# Reviewing a minibinder against a Campylobacter YcaC-related amidohydrolase

This site on the Campylobacter YcaC-related amidohydrolase poses a mixed chemical problem. A helix with exposed hydrophobic side chains lies beside loops rich in acidic and basic residues, so a binder must cover a greasy surface while accommodating both kinds of charge. The structures and binding changes described here are all predictions, not measurements.

Target sequence: MDSVVVVIDMQTKLLNVMSDKNLVANSVKFLKIANELGLKIIATQQYKKGLGDSDEQILNLINSKIFDKLEFSAFNSIKDEILGYKSVILIGVEAHICVYQTALDLIKNGFSVTLIDECIGSRDPQNKVLAYLNLKEAKVKSIEMVAFELLQSATHPSFKAISNLIK

Starting 74-residue minibinder: NDDEEEEKIRRMRELLRQLLELIIKMARELDPNDEEARQQLQRLIIAFMSLFREFMQYAPERYGPDGAIEFLFQ

The two are predicted to dock like this:
Amino acid sequence: MDSVVVVIDMQTKLLNVMSDKNLVANSVKFLKIANELGLKIIATQQYKKGLGDSDEQILNLINSKIFDKLEFSAFNSIKDEILGYKSVILIGVEAHICVYQTALDLIKNGFSVTLIDECIGSRDPQNKVLAYLNLKEAKVKSIEMVAFELLQSATHPSFKAISNLIK
Amino acid sequence: NDDEEEEKIRRMRELLRQLLELIIKMARELDPNDEEARQQLQRLIIAFMSLFREFMQYAPERYGPDGAIEFLFQ
């Protein structure tokens, strides 16, 4: 498995103010796909004492470690857990703060970084635009793009299950 | 409320129009051999499409699907 999923700070208090109304539903869809494909899924939580818990649906789909952090970048929290992976798939919030700084650190440390657009949010969508414009080496993809890249073939045992989750 | 949502739609419309204007300018000036410029244009187009997806969560509820497109490009 060359890819690991990192879920950044998808806490209810943050999610409630994001501009993308479908962010939670899209993230749940992707995380179900990632679990079906057997991907490792780790998560971070920003300032949990003040910002509280991650969304319950999302939390139930995390299949590995959850780290509480105060740094905006998740890299120092997750680096031992992502050791040995070539690629990181990032979802979460906010695009221009924790996601952005995590992506920069991952790229600096030799990881390929994919952002799933439907699963990344900001309070003000202008900031998401700015984050994308300043992340020169990260790839921005849709849920469907990533799902089918990981499947590679309609003969994959999970093809029918993934197709049903996407539709 | 309705006023806050309508202001959000107007801000997204203005940003979408600014991105499109910049995309057109960069496309006209593009040297096809300039890899950095090609990648920069691609990033602008991706950002435009991402914002357009969010705009389409709001504008059709106000204007209908055809009205939302007309509103964007007026």

The binder meets the target with its first two helices. Each trial mutates the baseline, meaning the best design so far.

## The periphery and the first helix

Trial 1 combines F55Y in the binder's second helix with P65E in its third. Neither Phe55 nor Pro65 has a steady target contact. Predicted affinity increases, and both mutations enter the baseline. The new side chains also stay off the target, while contacts elsewhere both form and break, leaving the gain unexplained and the credit undivided.

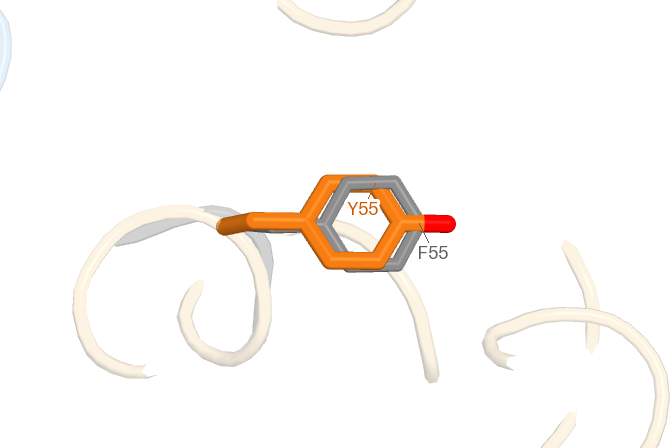
The binder's F55Y, with no target residue near enough to draw; close-ups show old side chains in gray, new ones in orange and target residues in blue. Each close-up shows one of several predicted models, with close polar atoms joined by dashes; the text follows the consensus of the predictions, so the two can differ.

Trial 2 makes R10E and M12Y in the first helix, where Arg10 has no lasting target contact and Met12 rests against the target's Pro125. The pair is expected to help and is carried forward. Glu10 stays clear, while Tyr12 keeps the proline contact and hydrogen-bonds to the target's Ser19. A ring tipped with a hydroxyl plausibly suits both neighbors, although this trial cannot separate the mutations.

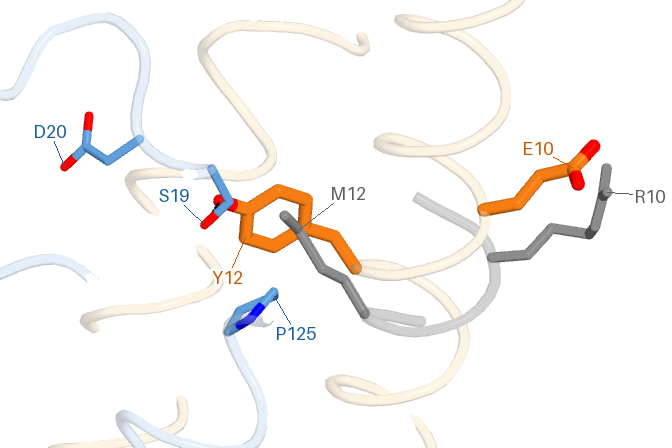
M12Y and R10E on the binder, with the target's Ser19, Asp20 and Pro125.

## The acidic patch and the surface around Pro125

Trial 3 is R53Y. The binder's Arg53, in the second helix, forms salt bridges with the target's Asp20 and Asp117, lies against Glu118 and sits near the like-charged Lys128. Predicted affinity decreases sharply, and the complex can no longer be modelled with confidence. A neutral ring probably cannot replace a positive charge among these carboxylates, even though it would remove any repulsion from the lysine.

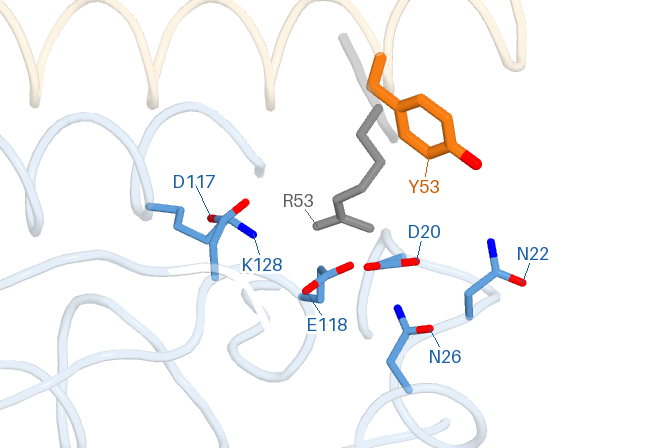
The binder's R53Y, with target residues including Asp20, Asp117, Glu118 and Lys128.

Trial 4, Y12M, restores the binder's methionine in place of the tyrosine touching the target's Ser19 and Pro125. The reversal is expected to hurt. Met12 still covers the proline but loses the serine hydrogen bond, and neighboring contacts shift. Because Glu10 remains, this isolates a benefit from Tyr12, likely its combination of packing and hydrogen bonding.

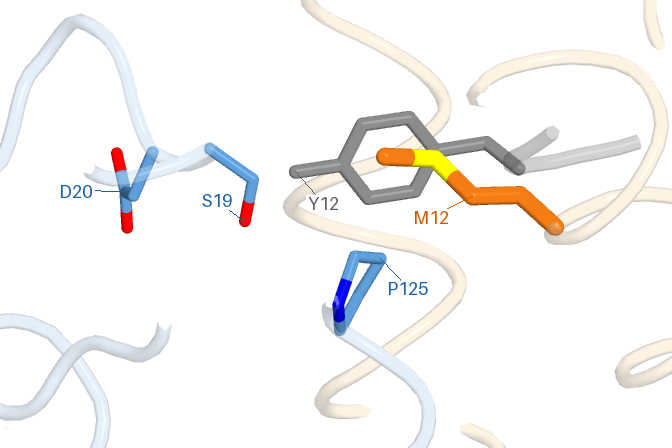
The binder's Y12M, beside the target's Ser19, Asp20 and Pro125.

In trial 5, L15F replaces a first-helix leucine that nestles against the target's Pro125 and Gln126. The result is a large decrease in predicted affinity. Phe15 touches only Gln126, suggesting that the rigid ring fits this surface less well than the smaller, branched leucine.

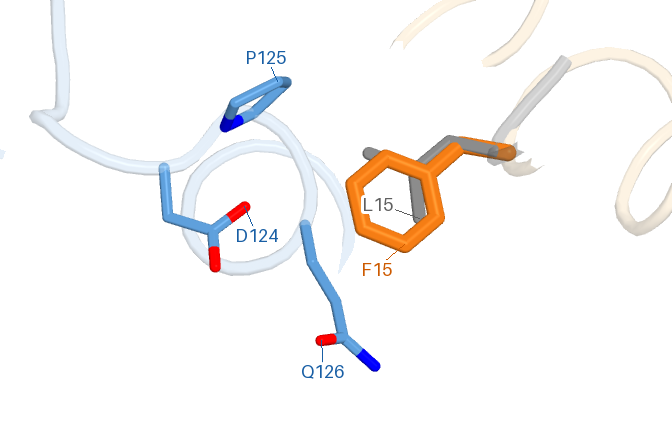
The binder's L15F, with the target's Asp124, Pro125 and Gln126.

## The Ser19 loop and the hydrophobic face

Trial 6 pairs Y58F with E61Y in the second helix. The binder's Tyr58 hydrogen-bonds to the backbone of the target's Ser19 and leans on Lys21, with which Glu61 forms a salt bridge. Predicted affinity decreases. Neither replacement holds a steady target contact, so the missing hydroxyl, the missing negative charge or both could be responsible.

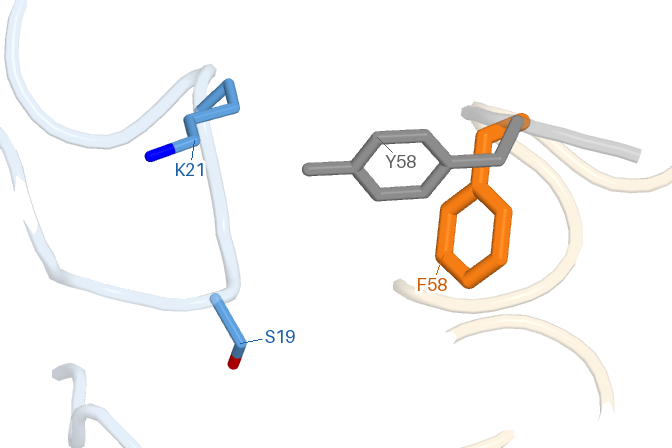
The binder's Y58F, near the target's Ser19 and Lys21.

Trial 7 makes L44A and Y58H, changing a second-helix leucine that covers the target's Leu133 and the tyrosine that spans Ser19 and Lys21. Together they are expected to hurt. Ala44 hardly reaches Leu133, and His58 keeps the backbone hydrogen bond but leaves Lys21. Both side chains are smaller, and lost packing at either site could account for the decline.

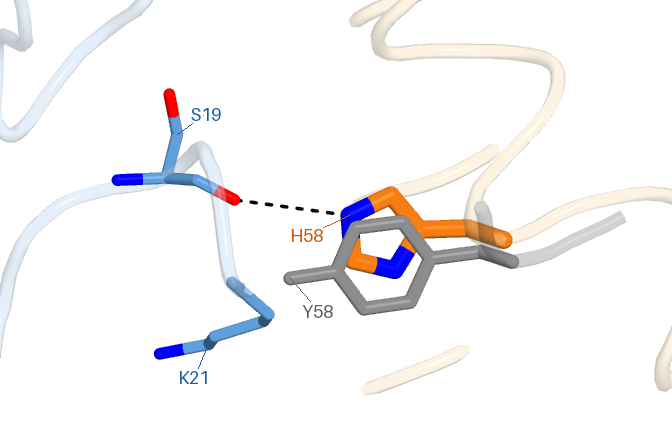
The binder's Y58H, with the target's Ser19 and Lys21.

Trial 8 is L51I, at a second-helix position where leucine sits against the target's Pro125 and Val129. Predicted affinity increases, and Ile51 joins the baseline. It has the same partners, but the binder's Arg53 gains a hydrogen bond to the target's Asp117 backbone, and Glu54 gains one to Ser19. Moving the side-chain branch nearer the backbone may seat the helix better for these polar neighbors.

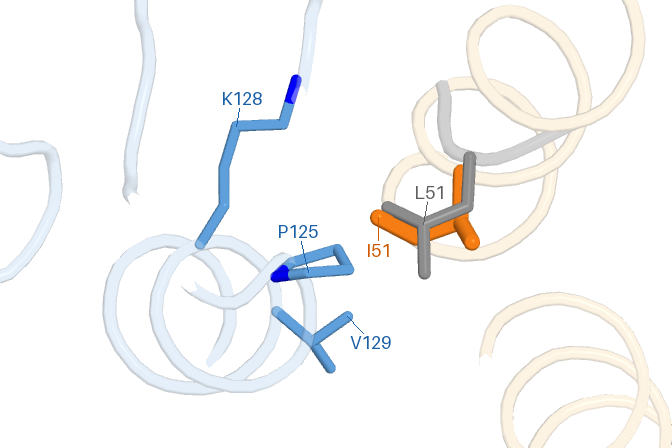
The binder's L51I, with the target's Pro125, Lys128 and Val129.

Trial 9 combines E4D with Y58H. The binder's Glu4, in the first helix, has no steady partner on the target, whereas Tyr58 engages Ser19 and Lys21. This pair is expected to hurt badly. Asp4 stays off the target, and His58 now only grazes the loop. Losing that hold is the likelier cause, though an effect of Asp4 on its helix cannot be excluded.

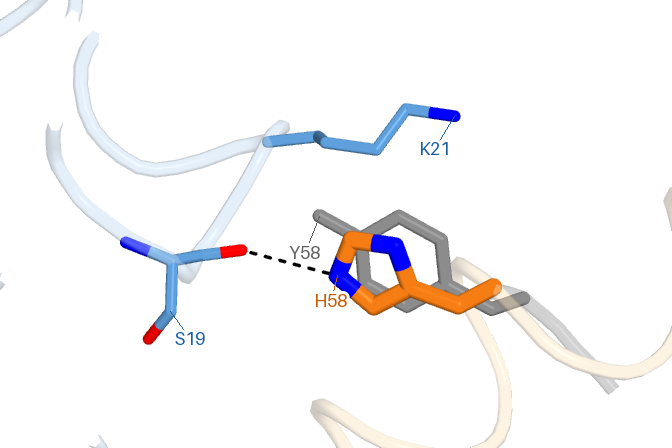
The binder's Y58H, alongside the target's Ser19 and Lys21.

## In and around the helical contact surface

Trial 10, E6L, replaces a first-helix glutamate with no lasting target contact. Predicted affinity is essentially unchanged, and the baseline stands. Leu6 also makes no steady contact, which probably explains why the swap from charged to hydrophobic matters so little.

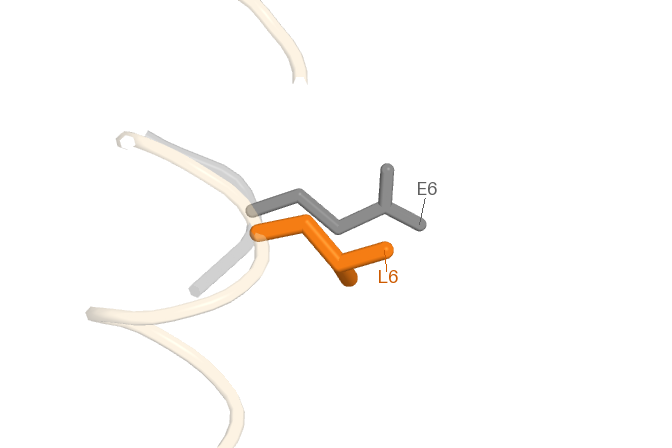
The binder's E6L, with no target residue close enough to draw.

Trial 11 makes I51F and Y58S, altering the binder's contacts with the target's Pro125 and Val129 and with Ser19 and Lys21, respectively. Predicted affinity decreases steeply, and no reliable binding arrangement emerges. Phenylalanine may crowd a space that suits isoleucine, and serine may be too short to reach the loop, but neither is tested alone.

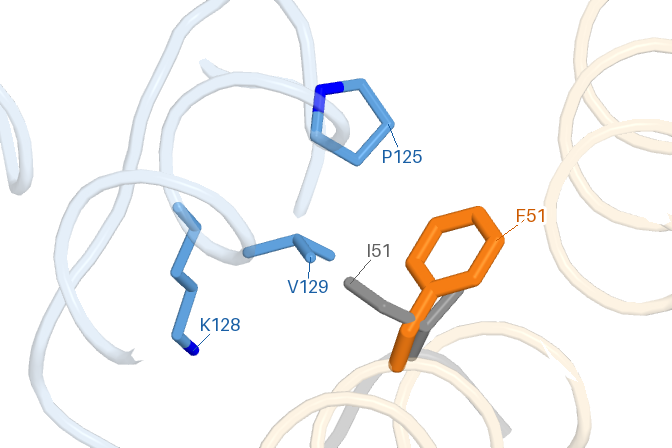
The binder's I51F, with the target's Pro125, Lys128 and Val129.

Trial 12 is R11T. The binder's Arg11 extends from the first helix to form a salt bridge with the target's Asp124 and a hydrogen bond with Gln126. The mutation is expected to hurt. Thr11 keeps neither contact, presumably because it lacks arginine's reach and charge.

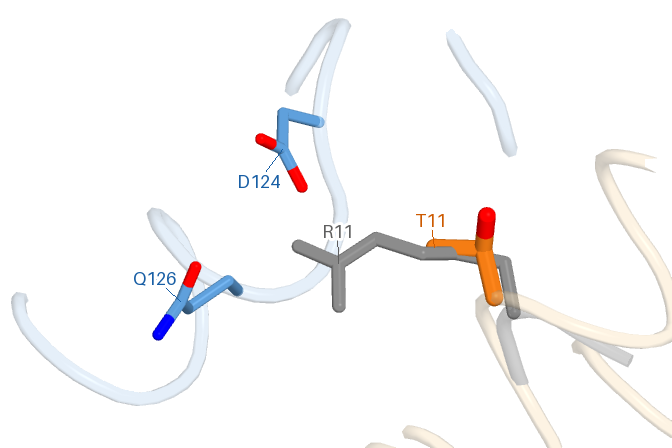
The binder's R11T, with the target's Asp124 and Gln126.

In trial 13, E14P changes a first-helix glutamate that has no steady target partner. Predicted affinity stays about level, and the mutation is not kept. Pro14 likewise stays off the target, with contacts gained and lost elsewhere. Proline usually disrupts helices, so this tolerance is surprising, and the contacts do not explain it.

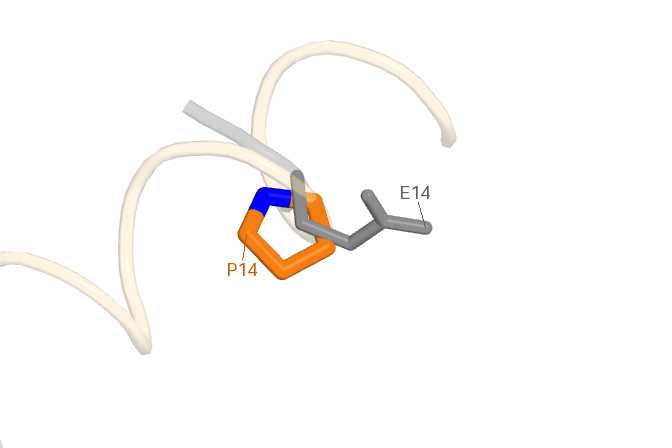
The binder's E14P, with no target residue within drawing range.

Trial 14, K8L, replaces a first-helix lysine with no persistent target contact. It is expected to make little difference, leaving the baseline in place. Leu8 settles against the target's Ser19, but the binder's Arg11 loses its salt bridge to Asp124. The two effects may offset each other.

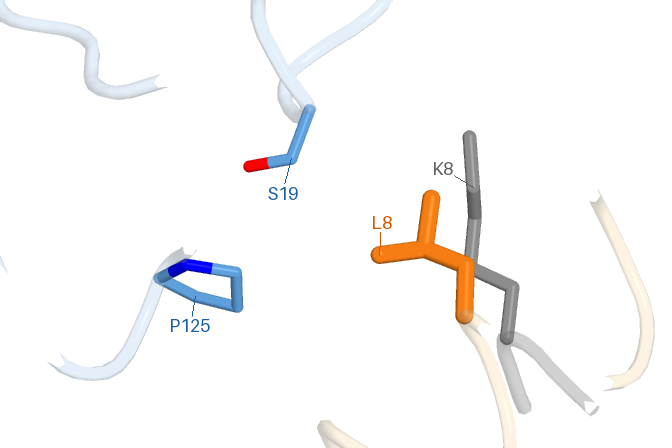
The binder's K8L, near the target's Ser19 and Pro125.

Trial 15 pairs R43Y with Y58D. The binder's Arg43, in the second helix, hydrogen-bonds to the backbones of the target's Tyr132, Leu135 and Ala138 and lies along Lys136; Tyr58 holds Ser19 and Lys21. Predicted affinity decreases greatly, and the binder's placement becomes uncertain. Tyrosine is unlikely to reproduce arginine's fan of hydrogen-bond donors, while aspartate lacks tyrosine's ring and donor hydroxyl. Either change could be responsible.

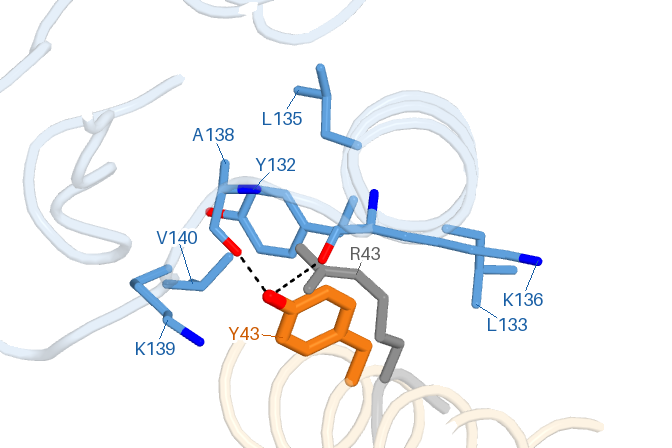
The binder's R43Y, with target residues including Tyr132, Leu135, Lys136 and Ala138.

## The interface as a whole

The best design is the baseline from trial 8, carrying R10E, M12Y, L51I, F55Y and P65E. Its interface is modelled confidently, and its predicted affinity is far above that of the starting design.

Final sequence: NDDEEEEKIERYRELLRQLLELIIKMARELDPNDEEARQQLQRLIIAFMSIFREYMQYAPERYGEDGAIEFLFQ

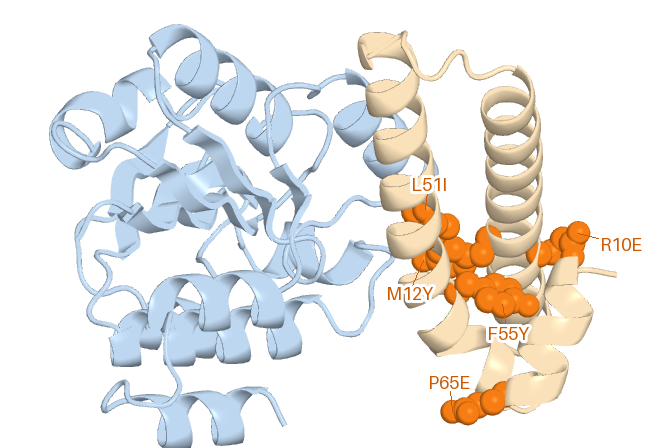
The final complex, with the target in pale blue, the binder in pale orange and side chains that differ from the start as orange spheres.

Against the target's Pro125, Gln126 and Val129, the predictions favor compact aliphatic side chains: leucine at binder position 15 and isoleucine at 51. The binder's Leu19, Leu44, Ile46 and Ala47 extend this hydrophobic face, though none is tested alone. Tyrosine is preferred to methionine at 12, where it spans the target's Pro125 and Ser19.

Around that face, the predictions favor long polar side chains, most clearly the binder's Arg53 at the target's Asp20 and Asp117, and Arg11 at Asp124 and Gln126. Binder residues Arg43, for backbone hydrogen bonds, and Tyr58 and Glu61, for the Ser19–Lys21 loop, also look worth keeping, although that evidence comes from paired mutations. The changes to avoid are phenylalanine at 15 and probably 51, loss of the positive charge at 11 or 53, and replacement of Tyr58, which accompanies a decrease in predicted affinity every time it is tried.